# Nanobody substitutions against an EthD domain-containing protein

Target, an EthD domain-containing protein: MAKLVALYNVPADRNAFDAYYFEKHIPLAKSIPGLRRYEVSVGSVASAKGESPYALAAILSFDSLDALQQAMTTPEAAATTADLQNFAQAGVELLVFDTKEV

Starting nanobody, numbered sequentially along the chain: QWQLVESGGGLVQAGGSLRLSCTASGFTFSKVDVAWYRQTAGNEREWVAFINLLGLILYAKSVKGRFTISRDNAKNTVYLQMNSLKPEDTAVYYCATGTFDPERGEIYTYWGQGTPVTVSS

Predicted structure:
Amino acid sequence: MAKLVALYNVPADRNAFDAYYFEKHIPLAKSIPGLRRYEVSVGSVASAKGESPYALAAILSFDSLDALQQAMTTPEAAATTADLQNFAQAGVELLVFDTKEV
Amino acid sequence: QWQLVESGGGLVQAGGSLRLSCTASGFTFSKVDVAWYRQTAGNEREWVAFINLLGLILYAKSVKGRFTISRDNAKNTVYLQMNSLKPEDTAVYYCATGTFDPERGEIYTYWGQGTPVTVSS
């Protein structure tokens, strides 16, 4: 499976971030074609290096890297990315990779 | 009034290079996702390369390692550097972008007119 991981930086107003993310952003992101699984972190995102710079980690799963790449070029994915400006002003890091079981 | 204009296409021998440009007017490229597609006559457009507004870059398997997408926000332009060109790369190349309409919650995809690329053997 291929993964898109979003690491959201700690926002200035965590309550406003959470309200928008769960009420507005998640439903929009769920419209992305080919999305198989959508997971978000619960509670703190811990770091071995001390305080984590991240407030929330999201993991979106696709059948393959090809499926993920096709999904990212859709209007639904473009809308989801553009929506980040509405709540993720502190920043977000996007990571994309394929996986194999070892 | 949103317009995309592709340029830089032409005739090139196999193994050669071209750099395509996509310049936007009426909007700012740094706030949208941009993709390159290509199309041969009678076929659907095929995705080639993508750069999102955060700078995430993805390539189709057929071009990975040979093509490079980049963005120059000062010139409001996205480039596709095409190296090691093959006859199979012959197509009309289009840039495209999606926009989110905050009032309607809809996305529109805008396309340029295309720039033809011919790779001779």

All structures and binding effects here were predicted by computation, not measured.

## L53F, L56F and T109N

Compared with the start, L53F, L56F and T109N together were predicted to reduce affinity. In the binder's CDR2, L53 had rested on target T81 and A82, and L56 on target V96, while T109 in CDR3 grazed target P75. The variant could not be placed reliably, so the cause stayed unclear.

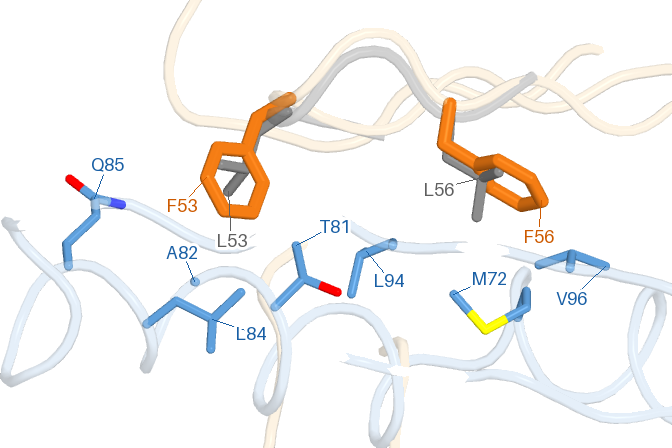
L53F and L56F overlaid on the earlier pose near target T81, A82 and V96, with old side chains gray, new ones orange and target residues blue. Here and below, any dashes link polar atoms that lie close in one sampled model; a bond that most other predictions lack is treated as absent in the text.

## N52Y, L53E and L58I

The N52Y, L53E and L58I changes hurt predicted binding. Binder N52 and L53 had both met target T81, and L58 lay against target Q69 and M72. Added bulk or charge near that threonine may have been unwelcome, but no trustworthy pose emerged.

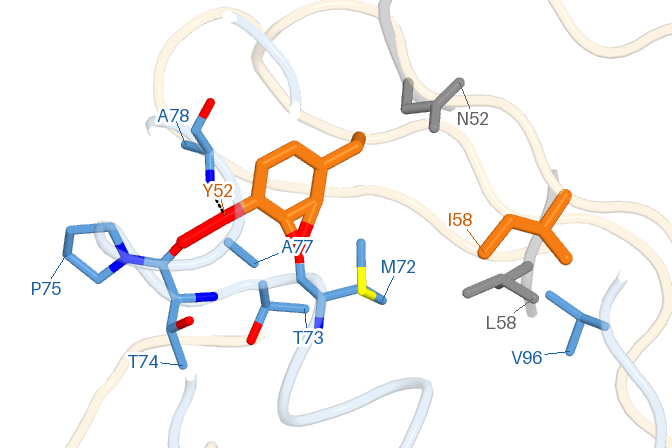
N52Y and L58I with target M72, T73, A78 and V96.

## F100Y

The modelled interaction benefited from F100Y, which was carried forward. This CDR3 ring kept its contact with target A79 and also reached target L28, while the backbone of binder K31 gained a hydrogen bond to target Q85. Tyrosine probably preserved the aromatic packing while its hydroxyl extended the reach.

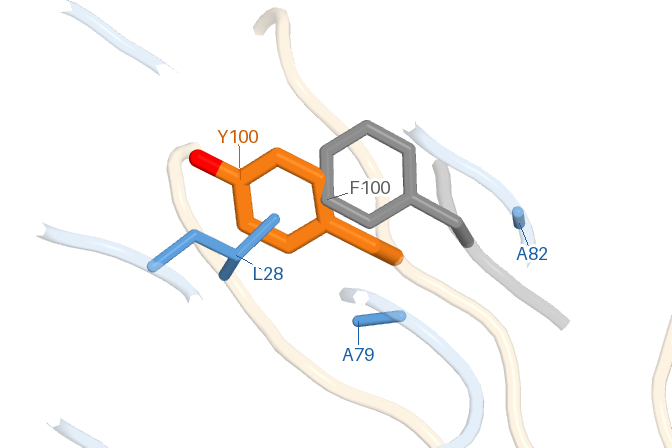
F100Y with target L28, A79 and A82.

## D33W, F50E, L54E and I107Y

The D33W, F50E, L54E and I107Y variant was expected to bind far less avidly than the best design so far. It had no dependable pose. Binder F50 had covered target M72 and T73, and L54 target L84, V92 and L94, largely nonpolar surfaces that probably suited glutamate poorly. The new rings at binder positions 33 and 107 may also have crowded the target helix spanning P75 to T81.

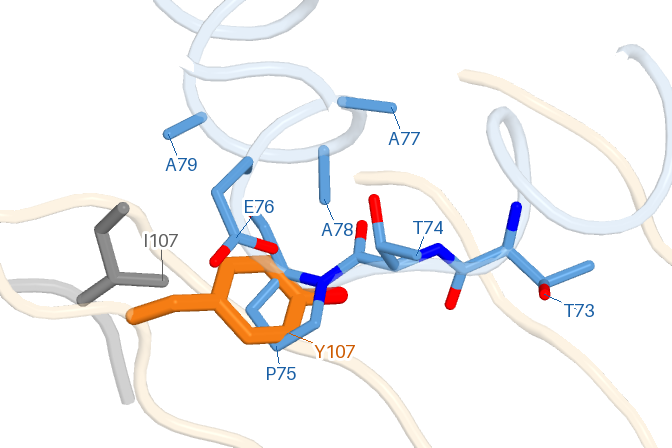
I107Y overlaid on the earlier pose beside target P75, E76 and A79.

## K31M, L58F, G98V and T109I

K31M, L58F, G98V and T109I were predicted to enhance affinity greatly, and all four were kept. Binder G98 had only brushed target A78, whereas valine sat against P75, A78 and A79. Binder F58 added target L68 to Q69 and M72, I109 settled onto target P75, and M31 touched target Q85 without the earlier hydrogen bond.

Elsewhere, binder Y100 gained target D83, while N52 lost target T81 and L53 lost target A82. Fuller hydrophobic packing plausibly outweighed the losses, though no single substitution could be credited.

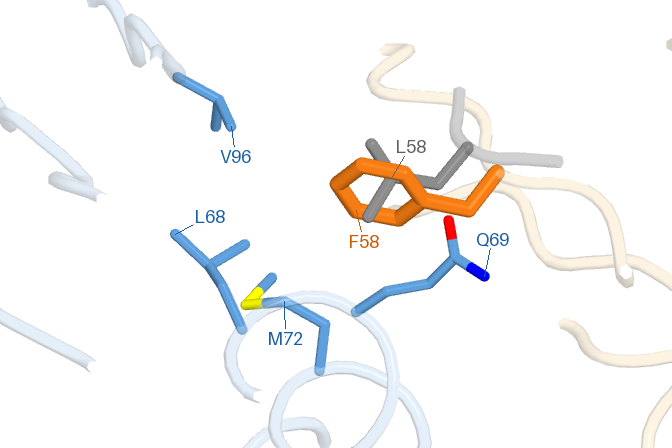
L58F with target L68, Q69, M72 and V96.

## M31I, L53I and I107V

The M31I, L53I and I107V changes hurt computed binding. Binder I53 still met target T81, but I31 let go of target Q85, and the shorter V107 retained target P75 while losing E76 and A79. The backbone of binder Y59 also lost its hydrogen bond to target Q69.

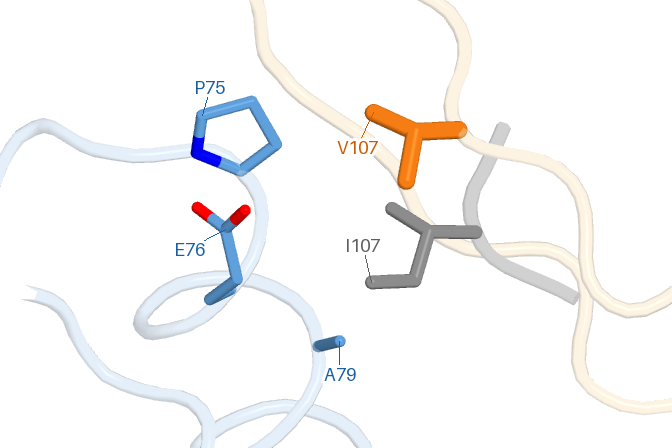
I107V with target P75, E76 and A79.

## L54D, Y100R and P102E

The predicted interaction suffered badly with L54D, Y100R and P102E. Binder L54 had leaned on target V92 and L94, and Y100 on target L28, A79 and D83, while P102 was peripheral. Charges may have disrupted that packing, but there was no credible pose to check.

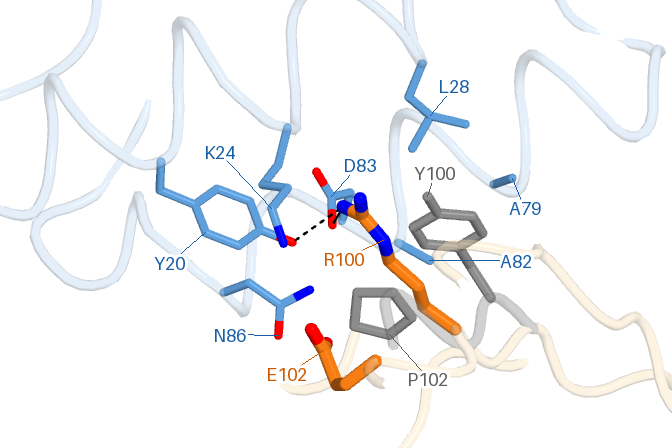
Y100R and P102E with target Y20, L28, A79 and D83.

## D33Y, V98H and Y100V

The D33Y, V98H and Y100V variant was expected to bind much less avidly than the best design so far. The nanobody shifted, with its Y33 and H98 both hydrogen bonding to the backbone of target T73. The bond from binder D33 to target T81 disappeared, and V100 met only target A82. The new hydrogen bonds apparently could not compensate.

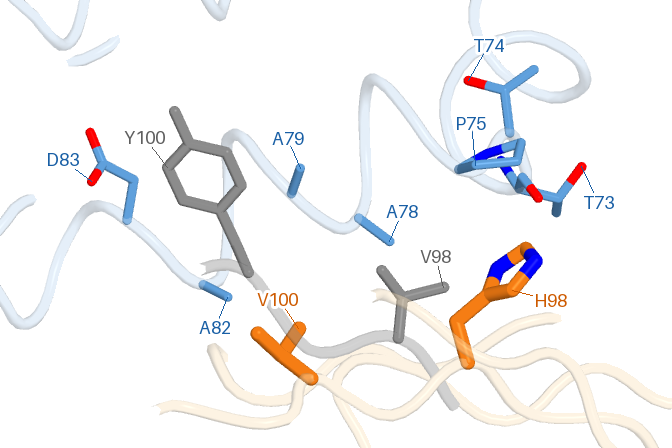
V98H and Y100V with target T73, P75, A78 and A82.

## M31H, L53T, Y100I and I109V

M31H, L53T, Y100I and I109V were predicted to reduce affinity sharply. Contact thinned at each site: binder H31 lost target Q85, T53 and V109 only skimmed target T81 and P75 respectively, and I100 kept just target A79. The smaller side chains probably lacked reach.

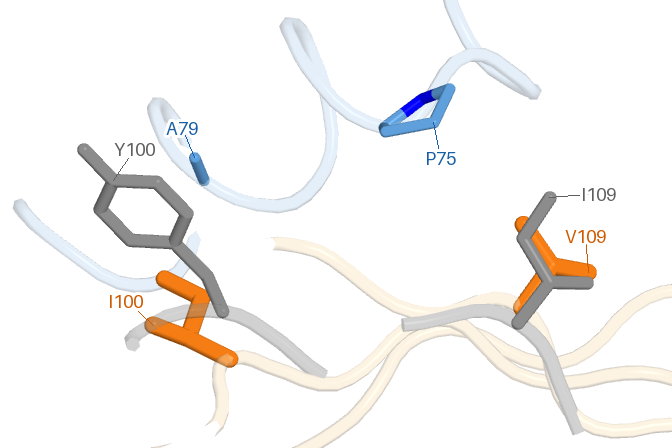
Y100I and I109V near target P75 and A79, with the old binder overlaid on the new pose.

## D33L, N52Q and I107V

The D33L, N52Q and I107V changes hurt modelled binding severely. Binder L33 could not hydrogen bond to target T81 through its side chain, although Q52 took up that role. Binder V107 kept only target A79, and V98 lost target P75 and A79, so poorer CDR3 packing may have contributed.

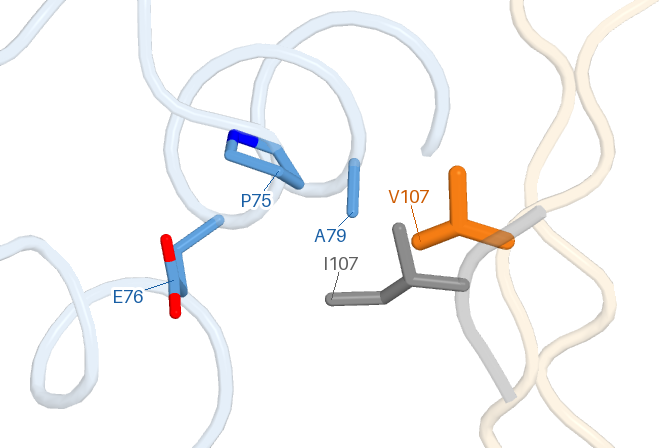
I107V beside target P75, E76 and A79.

## M31K, F50L and I109E

The computed interaction benefited from M31K, F50L and I109E, making this the best design so far. Binder K31 and E109 kept their respective contacts with target Q85 and P75, while L50 held target M72 but gave up T73. These contacts did not explain the gain.

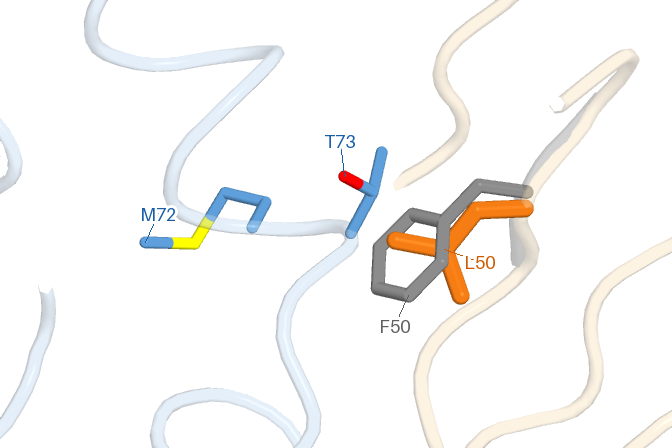
F50L with target M72 and T73.

## L54N

The L54N variant was expected to bind about as well as the best design so far, and leucine stayed. Asparagine still touched target L94, but traded packing against L84 and V92 for a hydrogen bond to the V92 backbone. That bond plausibly offset the lost hydrophobic contact.

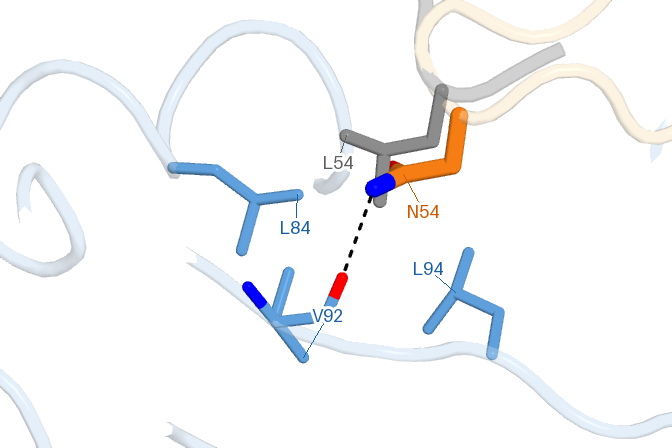
L54N with target L84, V92 and L94.

## V98L

V98L alone was predicted to reduce affinity greatly. Leucine kept target P75 and A78 but lost A79. Binder D33 also lost its hydrogen bond to target T81, L54 lost target V92, and I107 lost target E76, although K31 regained its backbone bond to target Q85. The longer, differently branched side chain probably kept the nanobody from seating closely.

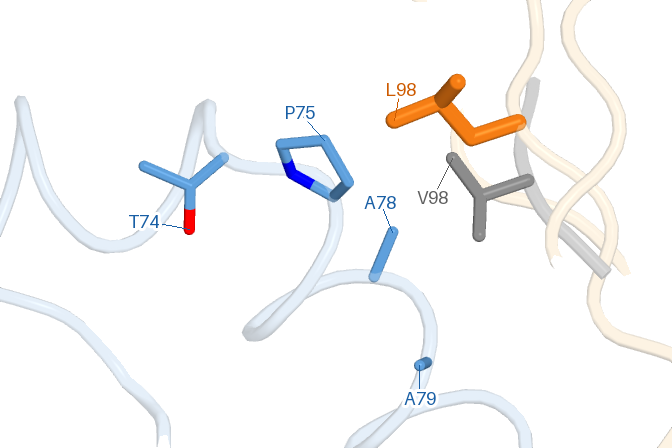
V98L with target T74, P75, A78 and A79.

## D33Y, V98L, I107M and E109D

The D33Y, V98L, I107M and E109D changes hurt predicted binding badly. Binder Y33 hydrogen bonded to the target M72 backbone instead of T81, and M107 lay on target P75 and A78. Binder L98 hardly reached the target, and D109 made no lasting contact. V98L might have explained much of the drop by itself.

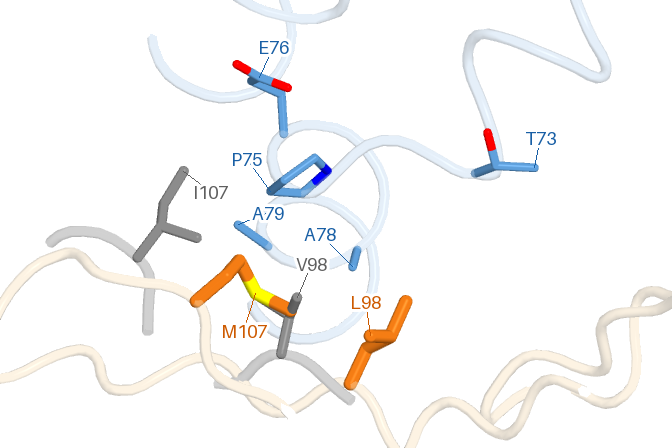
I107M and V98L with target T73, P75, A78 and A79.

## F58L, V98L and I107V

The modelled interaction suffered heavily with F58L, V98L and I107V. Binder L58 exchanged target L68 for V96, L98 kept only target A78, and V107 only target P75. The hydrogen bond from binder D33 to target T81 vanished, as it had with V98L alone.

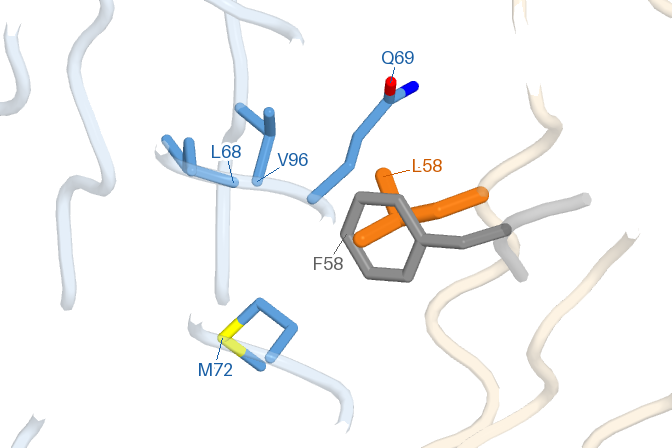
F58L with target L68, Q69, M72 and V96.

## D33E, L50I, F58W and Y100F

The D33E, L50I, F58W and Y100F variant was expected to bind far less avidly than the best design so far. Binder E33 lost the hydrogen bond to target T81, I50 scarcely met target M72, and W58 lost target L68, while F100 kept the tyrosine's partners. Each substitution was conservative, suggesting that exact shape mattered.

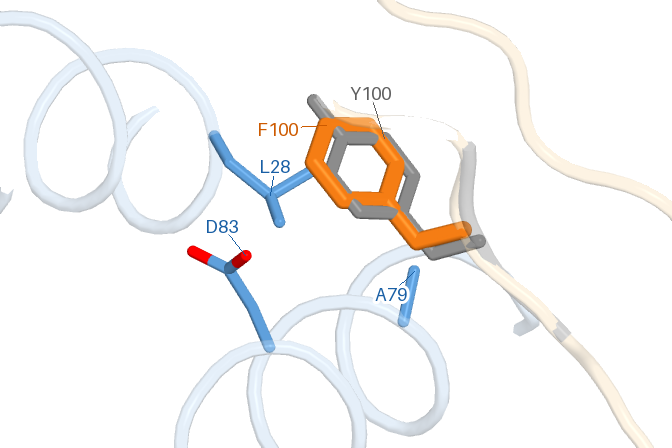
Y100F with target L28, A79 and D83.

## K31Q

K31Q was predicted to preserve affinity and was not adopted. Both side chains rested on target Q85, so the positive charge seemed dispensable.

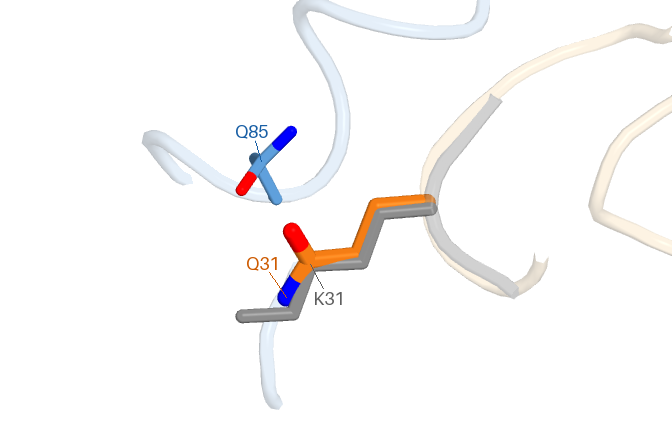
K31Q with target Q85.

## What the target wants from a binder

The overall best design carried F50L, L58F, G98V, F100Y and T109E. It had a confidently modelled interface and was predicted to bind far better than the start.

Its sequence: QWQLVESGGGLVQAGGSLRLSCTASGFTFSKVDVAWYRQTAGNEREWVALINLLGLIFYAKSVKGRFTISRDNAKNTVYLQMNSLKPEDTAVYYCATVTYDPERGEIYEYWGQGTPVTVSS

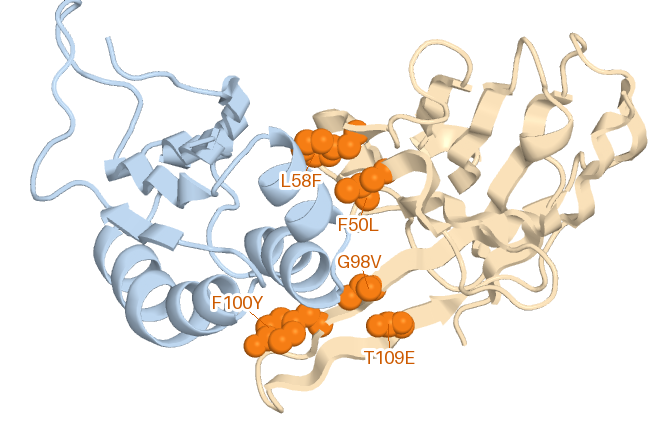
The whole final complex, with the target pale blue, the binder pale orange and side chains differing from the start as orange spheres.

The predictions favored close, mostly nonpolar packing on the target helix around P75, A78 and A79, supplied by binder V98, Y100 and I107. Single substitutions supported valine over leucine at 98 and tyrosine over phenylalanine at 100. Evidence from combinations favored binder L50 on target M72, F58 on target L68, Q69 and M72, and the short, polar D33 bonded to target T81.

Around these, binder Y37, W47 and Y59 held target T73 and Q69, and binder K61 formed a salt bridge with target D66. Binder position 31 accepted lysine or glutamine, and 54 accepted leucine or asparagine against the target strand.

The clearest thing to avoid was leucine at binder position 98. The predictions also disfavored every variant that replaced binder D33, L53 or I107, put an acid at 54, or removed the ring at 100, although those substitutions were only tried alongside others.